An arginine stands near the start of a helix in a DUF4160 domain-containing protein, the target of this exercise. Lysines, leucines, an alanine, a glutamate and an isoleucine lie along the same helix, while a tyrosine and the end of the chain sit nearby. A 92-residue helical minibinder is modeled against this surface.

Target sequence: MPEICLFYGIRITMYYDDHNPPHFHATYAGFEAEVDILNVRVIKGFLPKRQLKLVLAWAEIHKDELMQNWELAKDHKPLMRINPLV

Starting binder: MEEQEEVAEEFLELLRDFGVKEAYREWSIKDLSQFLFLLVFVDSDPEDIEEYREEIKEKAEKLLNKYDKERYSPEFQRRVRERIEAVLEALQ

Computed backbone of the complex, before any changes:
Amino acid sequence: MPEICLFYGIRITMYYDDHNPPHFHATYAGFEAEVDILNVRVIKGFLPKRQLKLVLAWAEIHKDELMQNWELAKDHKPLMRINPLV
Amino acid sequence: MEEQEEVAEEFLELLRDFGVKEAYREWSIKDLSQFLFLLVFVDSDPEDIEEYREEIKEKAEKLLNKYDKERYSPEFQRRVRERIEAVLEALQ
């Protein structure tokens, strides 16, 4: 369960060789959501409104890097860390 | 959930209308991150703003002081300033 980013108490992870569509996981204070990378929207789970907005903003910015990590994960290659919101 | 979908769609519209991808190409990631943090609070309830009041104020002041030295288009600069000032107004 590699962590690829952490900001404002939100942990971003991506699983190797996971099912489509391309997605990542965001966790915050016991909440968890799966976020579709291409569409930048929650496909499963829940985040409080504030943290959801932070995740969506971050994902919109880093969409290409997130897709690159998805392809690496599909091939079981090491993932790259992505710059956090600071 | 339908509520999250609505929040997501409205917020993404705000980001795209603002030109967040253009900002990503022009700004340092630090400045962009601070600005995005502020955008989260546009149209927020007073309770949410109060919880983060000091951090909002600090980030907004840093960006306004930095931004006036910009190499960005005048229209983009105006839009950034408008959003930051709206957040600061909500603090009062």
């Amino acid at each position: 369960m590699p962590e690829i980013c952490l900001f404002y108490g939100i942990r971003i992870t991506m699983y190797y060789d996971d099912h489509n569509p391309p997605h990542f996981h965001a966790t915050y204070a016991g909440f968890e959501a799966e976020v579709d990378i291409l569409n930048v929207r929650v496909i499963k789970g829940f985040l409080p409104k504030r943290q959801l907005k932070l995740v969506l903003a971050w994902a919109e910015i880093h969409k290409d890097e997130l897709m690159q990590n998805w392809e690496l994960a599909k091939d079981h290659k090491p993932l790259m860390r992505i710059n956090p919101l600071v | 959930m339908e509520e999250q979908e609505e929040v997501a769609e409205e917020f993404l519209e705000l980001l795209r209308d603002f030109g967040v991808k253009e900002a990503y190409r022009e700004w340092s990631i630090k400045d962009l991150s601070q600005f995005l943090f502020l955008l989260v609070f546009v149209d927020s309830d007073p309770e949410d703003i109060e919880e983060y009041r000091e951090e909002i104020k600090e980030k907004a002041e840093k960006l306004l002081n930095k931004y006036d030295k910009e190499r960005y288009s005048p229209e983009f600069q105006r839009r950034v300033r408008e959003r930051i000032e709206a957040v600061l107004e909500a603090l009062q």

Structures and outcomes alike are computed rather than measured, so each statement about binding is a prediction from the modeled interface. Every round makes swaps in the current lead, initially the starting binder, and is judged against it.

Round 1 combines Ser33Ala, Phe37Val and Phe41Tyr, and the variant is far less likely to bind, by the model. All three sit in the binder's third helix, where Ser33 touches target Leu85, Phe37 meets target Tyr8 and Phe41 lies against target Arg50. The variant finds no reliable placement. Shrinking Phe37 may leave a hollow, but the other swaps could share the blame.

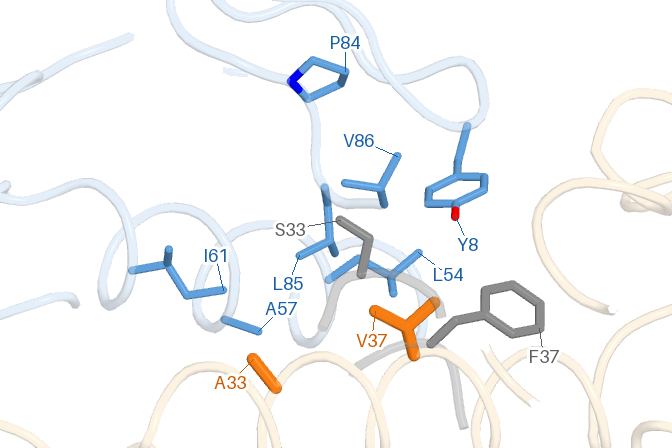
Phe37Val and Ser33Ala near target Tyr8, Leu54 and Leu85, with old side chains gray, new ones orange and target residues blue. Dashes in these pictures mark polar contacts in a single prediction; a bond that most other predictions lack is treated as absent in the text.

Round 2 tries Leu36Glu with Tyr52His, which is expected to reduce affinity sharply. Binder Leu36 rests on target Ala57 and Ile61, and binder Tyr52, in the fourth helix, on target Arg50. The model cannot settle on a complex. Burying a carboxylate against nonpolar side chains is costly, which makes Glu36 the likelier culprit.

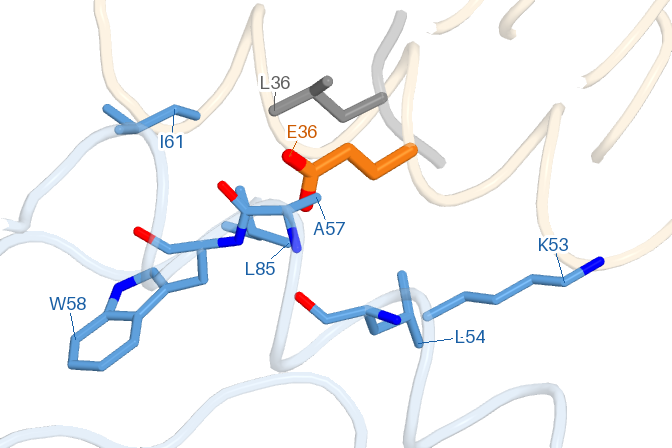
Leu36Glu, laid onto the earlier pose, near target Ala57 and Ile61.

In round 3, Tyr24Lys and Lys59His together are predicted to be beneficial. In the binder's second helix, Tyr24 leans on target Ile61, whereas Lys24 hydrogen-bonds to the backbone of target Glu60. In the fourth helix, Lys59 only grazes the target, but His59 packs against the target's terminal Val86 and hydrogen-bonds to its backbone. Either new anchor could explain the gain, and this variant becomes the current lead.

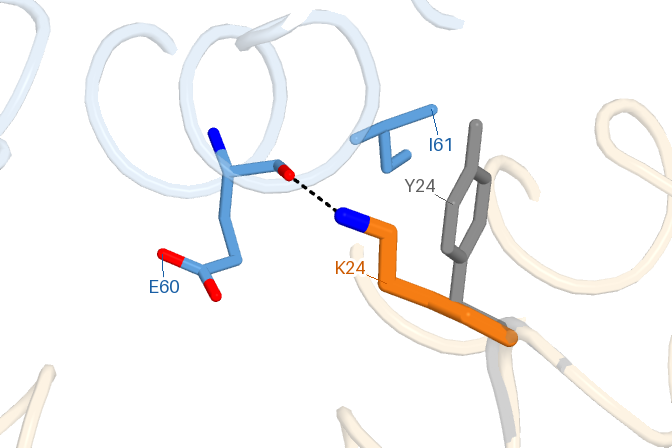
Tyr24Lys, with the old binder laid onto the new pose, beside target Glu60 and Ile61.

Round 4 brings Gln4Phe and Leu12Asp to the first helix, a pairing predicted to be very harmful. Binder Gln4 nestles among target Val42, Phe46 and Leu52 while hydrogen-bonding to the backbone of target Leu47, something a phenyl ring cannot do. Asp12 puts a charge where leucine touches target Val40. No dependable pose remains, and the lead stands.

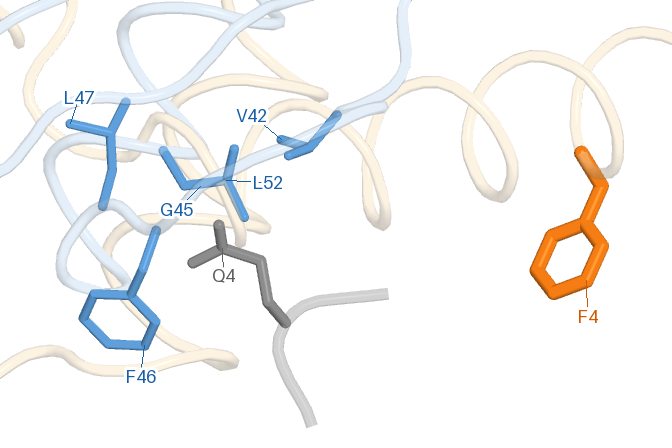
Gln4Phe, laid onto the earlier pose, among target Val42, Phe46, Leu47 and Leu52.

Round 5 makes Val20Leu, Gln34Met and Val40Ala, and the binder is predicted to bind more tightly. Binder Leu20 and Met34 pack on target Glu60 and Val86, respectively, which their predecessors hardly reach. Binder Val40 sits on target Lys53 and Leu54; Ala40 keeps the lysine contact and forms a backbone hydrogen bond to target Arg50, as binder Ser44 gains a hydrogen bond to the same arginine. A smaller side chain may let the helix settle closer, though no swap is tested alone. All three join the current lead.

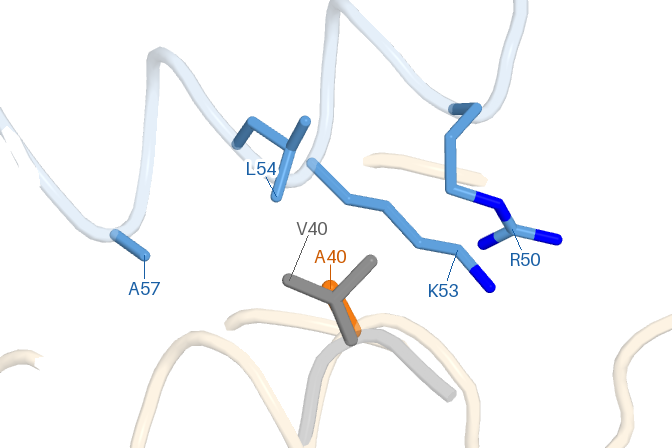
Val40Ala facing target Arg50, Lys53 and Leu54.

With Val7Thr, Asp45Pro and Lys69Arg, round 6 is expected to reduce affinity greatly. Only binder Val7 has steady target contacts, with Lys49, Leu52 and Lys53, and the variant has no trustworthy pose. Threonine adds a hydroxyl to a nonpolar contact, while proline might distort the binder's loop after the third helix.

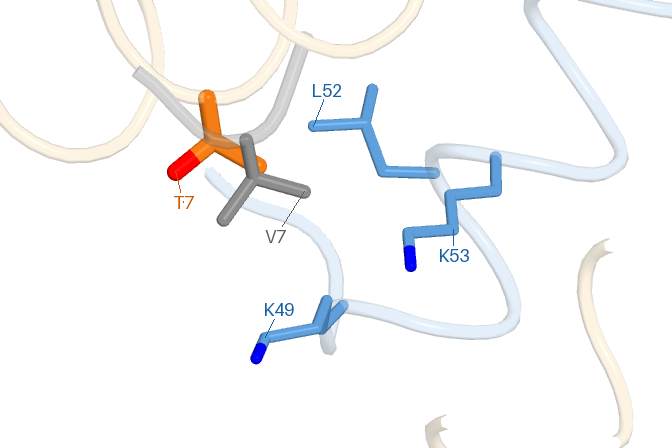
Val7Thr against target Lys49, Leu52 and Lys53.

Round 7 pairs Ser44Ala with Glu55Asp and is predicted to be neutral. In that same binder loop, Ala44 trades serine's hydrogen bond to target Arg50 for simple packing. Binder position 55 only brushes target Tyr8 with either acid. The serine's bond therefore looks dispensable, but neither swap is kept from this round.

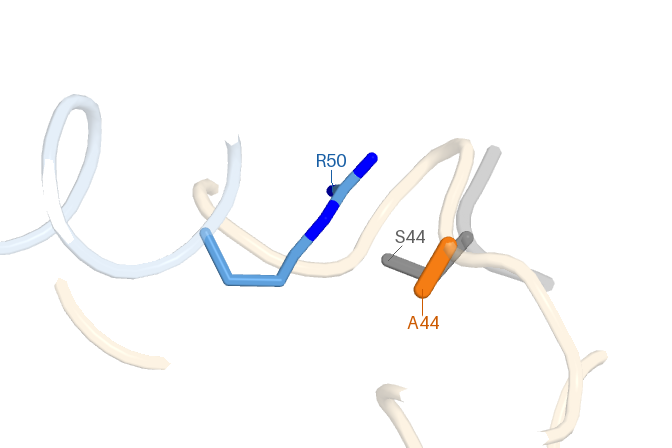
Ser44Ala next to target Arg50.

Round 8 introduces Gln4Tyr, Phe11Trp and Ala40Gln, leaving the design much less likely to bind, by the model. Each enlarges a side chain already in contact: binder Gln4 bonds to the backbone of target Gly45 and Leu47, Phe11 covers target Lys53, Leu56 and Ala57, and Ala40 sits against target Lys53. Crowding is a reasonable guess for why no convincing complex forms.

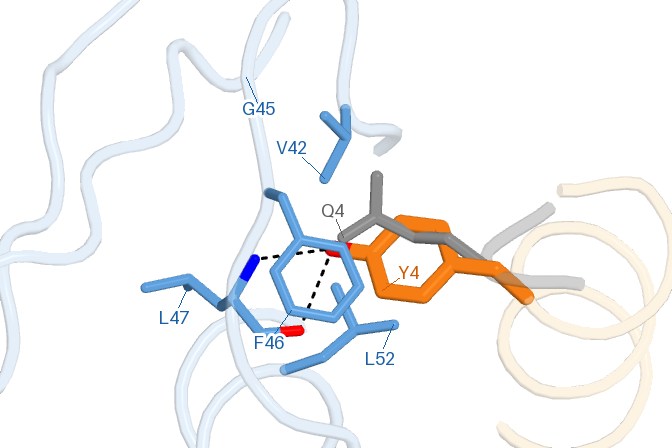
Gln4Tyr beside target Gly45, Phe46, Leu47 and Leu52.

Lys24Glu, Phe41Ile and Tyr52Phe make up round 9, and the result is predicted to bind far more weakly. Binder Glu24 loses the hydrogen bond to target Glu60 and sets one negative charge near another. Ile41 still touches target Arg50, but the backbone bond from binder Ala40 disappears. Phe52 stays on target Tyr8 while giving up tyrosine's hydrogen bond to target Gln51. Charge repulsion is the most evident liability, though it is not isolated.

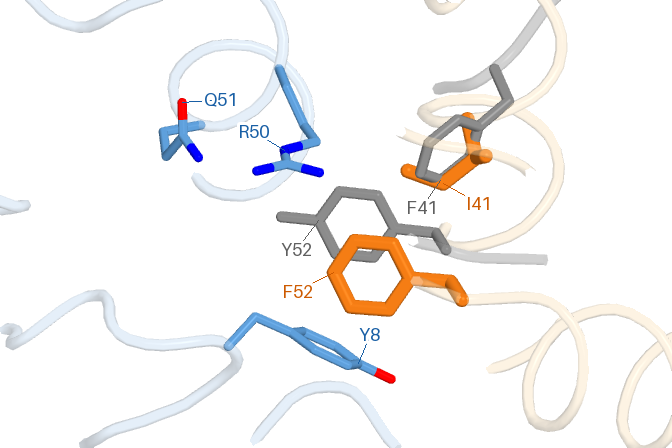
Tyr52Phe and Phe41Ile around target Tyr8, Arg50 and Gln51.

Round 10 tests Leu12Glu, Ala40Val and His59Lys, which are predicted to be deleterious as a set. Binder Glu12 exchanges packing on target Val40 and Glu60 for a salt bridge with target Arg41. The other swaps restore starting residues: binder Val40 loses the backbone bond to target Arg50, and Lys59 still bonds to target Val86 but no longer packs on it. The new salt bridge apparently fails to repay these losses.

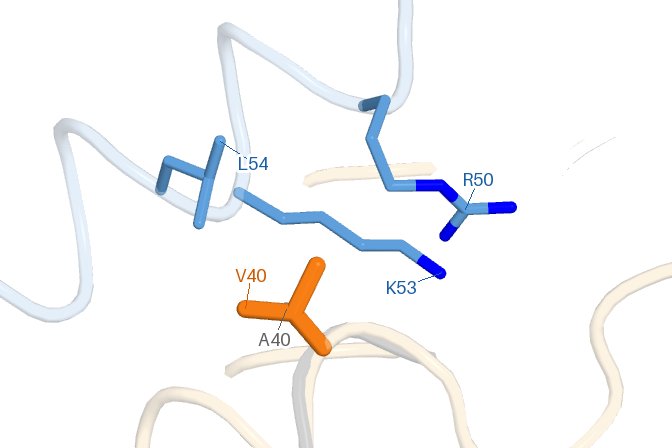
Ala40Val facing target Arg50, Lys53 and Leu54.

In round 11, Phe11Leu and Lys24Met are expected to reduce affinity by a wide margin. Leucine offers less surface than the binder's ring spread over target Lys53, Leu56 and Ala57, and methionine cannot donate lysine's hydrogen bond to target Glu60. Both ends of this stretch of helix may lose their hold, and the model offers no firm pose.

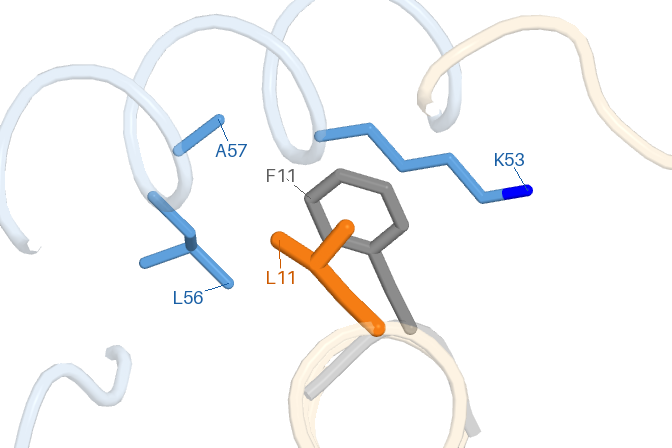
Phe11Leu over target Lys53, Leu56 and Ala57.

Round 12 applies Leu20Phe, Leu32Gln and Ser44Thr, and the variant is predicted to bind more weakly. The new side chains still meet target Glu60, Ile61 and Arg50, respectively, but polar glutamine is probably a poorer partner for isoleucine, and Thr44 makes no hydrogen bond. Binder Leu12 also loses its packing and Gln4 its bond to target Gly45, suggesting that the first helix shifts.

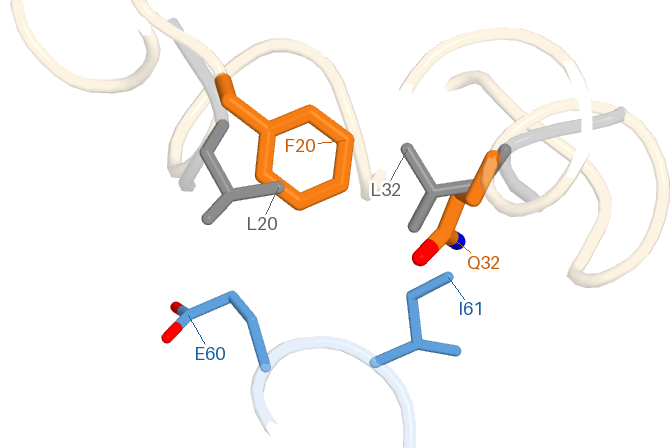
Leu32Gln and Leu20Phe beside target Glu60 and Ile61.

Round 13, Lys24Arg with Phe41Gln, is predicted to be strongly deleterious. Despite keeping the positive charge, binder Arg24 holds no steady contact with the target. Gln41 scarcely reaches target Arg50, whose long side chain and flat charged tip suit an aromatic partner. Farther away, binder Gln4 loses its contacts with target Val42, Gly45 and Leu52.

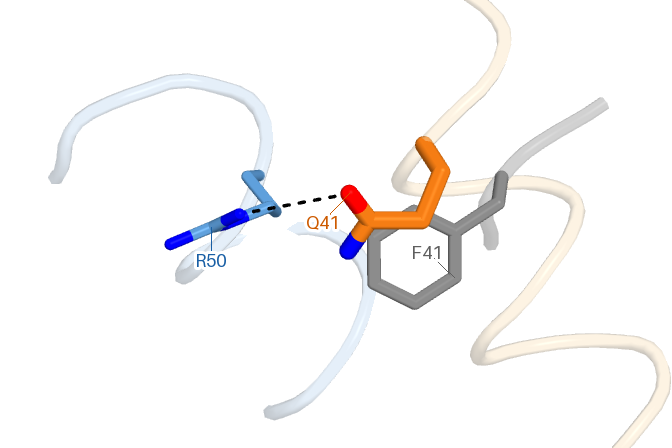
Phe41Gln next to target Arg50.

After Phe37Ile and Glu55Ala in round 14, the design is far less likely to bind, by the model. Binder Phe37 spans target Tyr8, Leu54 and Leu85, whereas Glu55 only skims Tyr8. With no reliable complex to inspect, the better inference is that a short, branched side chain cannot fill the ring's place, as in round 1.

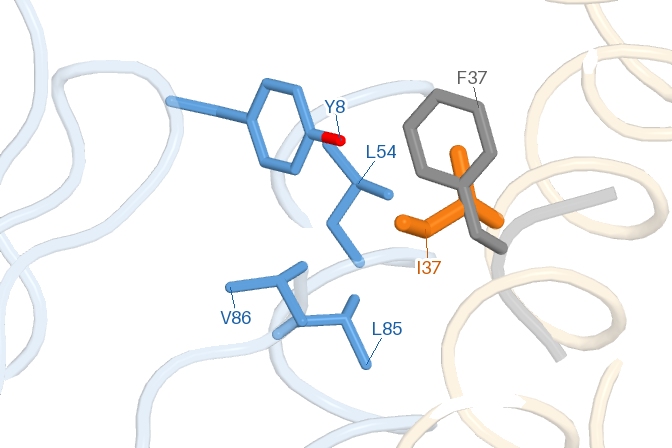
Phe37Ile among target Tyr8, Leu54 and Leu85.

Round 15 combines Leu20Lys, Met34Leu and Phe37Tyr and is predicted to be highly harmful. The swaps alter the binder's packing on target Glu60, on Val86 and on the cluster of Tyr8, Leu54 and Leu85, and the pose becomes uncertain. Tyrosine keeps the ring, but its hydroxyl may fit poorly in that largely nonpolar cluster. The other swaps could also contribute.

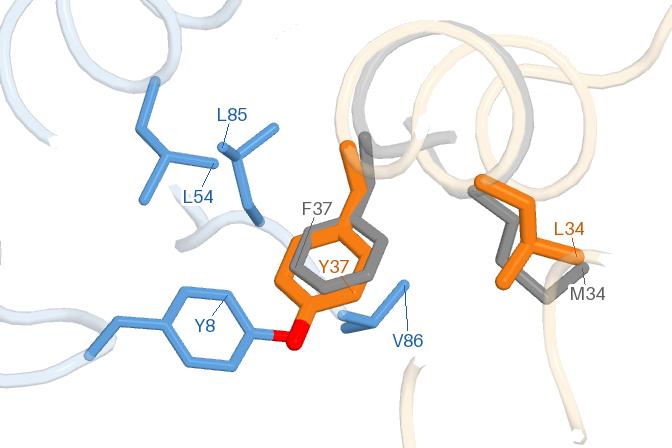
Phe37Tyr and Met34Leu near target Tyr8, Leu54, Leu85 and Val86.

Round 16 brings Ser44Ala and Tyr52Phe together, and this is expected to enhance affinity. Each removes a binder hydroxyl: Ala44 gives up the hydrogen bond to target Arg50, and Phe52 drops the one to target Gln51 while staying on target Tyr8. The contacts alone do not explain the gain. Since Ser44Ala was part of a neutral pair in round 7, Phe52 may be the helpful swap, with its companions to blame in round 9. Both swaps enter the current lead.

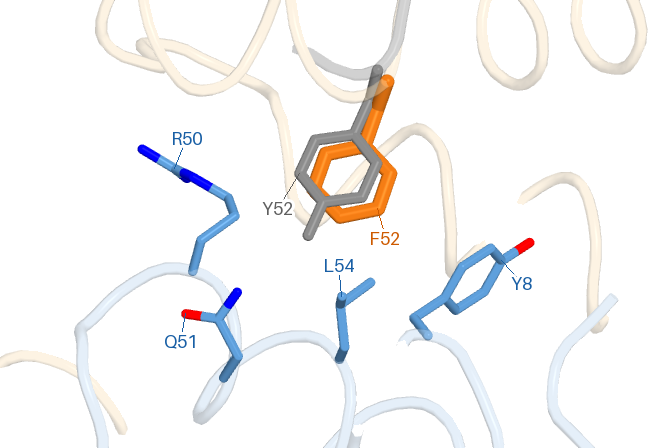
Tyr52Phe near target Tyr8, Gln51 and Leu54.

Round 17 makes Val7Thr and Trp27Leu, and the binder is predicted to bind more weakly. Binder Thr7 touches the same target residues as valine, Lys49, Leu52 and Lys53, and loop position 27 has no steady target contact either way. The cause is not visible in the contacts, although a partly buried hydroxyl would also fit round 6.

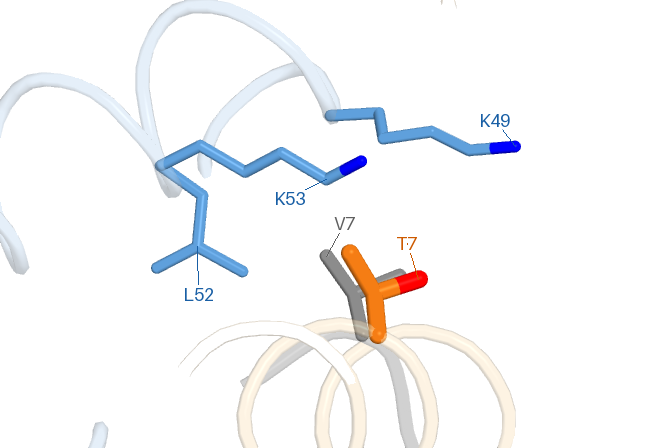
Val7Thr beside target Lys49, Leu52 and Lys53.

In round 18, Ala44Glu and His59Ile are predicted to be severely deleterious. Binder Glu44 forms salt bridges with target Arg50 and Lys53, but binder Ala40 loses its backbone bond to that arginine and Asp48 its packing on it. Ile59 still packs on target Val86, yet both it and binder Ser33 lack the previous hydrogen bonds to that residue's backbone. As in round 10, added charge pairing does not appear to offset the contacts lost.

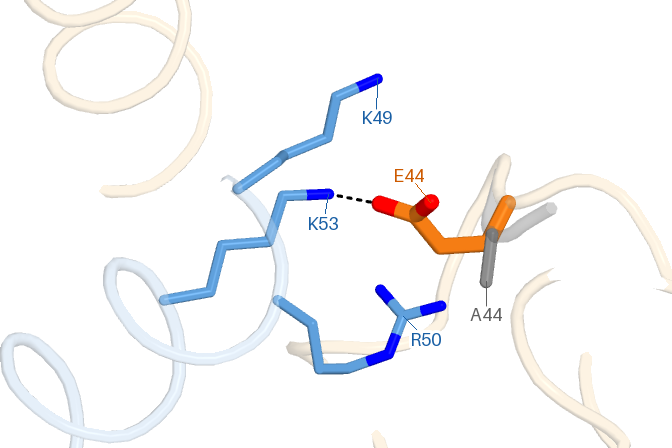
Ala44Glu near target Lys49, Arg50 and Lys53.

The best design overall is the lead from round 16, carrying Val20Leu, Tyr24Lys, Gln34Met, Val40Ala, Ser44Ala, Tyr52Phe and Lys59His. It has a confidently modeled interface and is predicted to bind far more tightly than the starting binder.

Final binder: MEEQEEVAEEFLELLRDFGLKEAKREWSIKDLSMFLFLLAFVDADPEDIEEFREEIKEHAEKLLNKYDKERYSPEFQRRVRERIEAVLEALQ

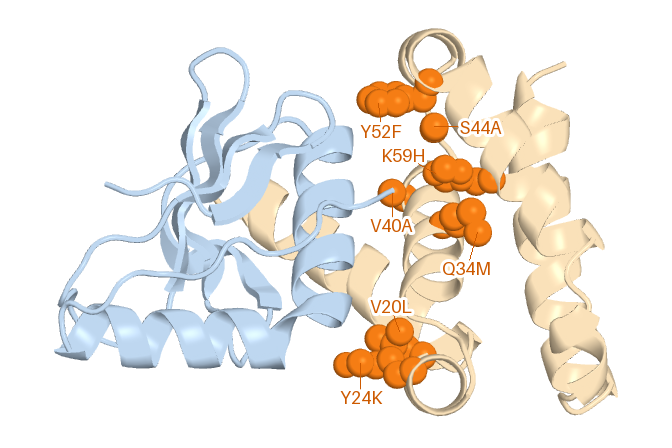
The whole final complex, with the target pale blue, the binder pale orange and side chains that differ from the start as orange spheres.

Because the swaps come in groups, the preferences at single positions remain inferences. The predictions favor a nonpolar core along the target's helix: binder Val7 against target Leu52, Phe11 across target Lys53, Leu56 and Ala57, and Leu32 and Leu36 on target Ile61. They favor phenylalanine at binder positions 37 and 52 beside target Tyr8, and at 41 against target Arg50, with small residues at 40 and 44 and with Asp48 supplying a salt bridge to that arginine.

At the edges, the model prefers side chains that hydrogen-bond to the target's backbone: binder Gln4 to Leu47, Lys24 to Glu60, with which it also forms a salt bridge in the final design, and Ser33 and His59 to Val86. Leucines at binder positions 12 and 20 add packing on target Val40 and Glu60. The predictions argue against rings at binder position 4, resizing Phe11 or Phe37, polar groups in the core, an acid facing target Glu60, and salt bridges gained at the expense of packing or backbone hydrogen bonds.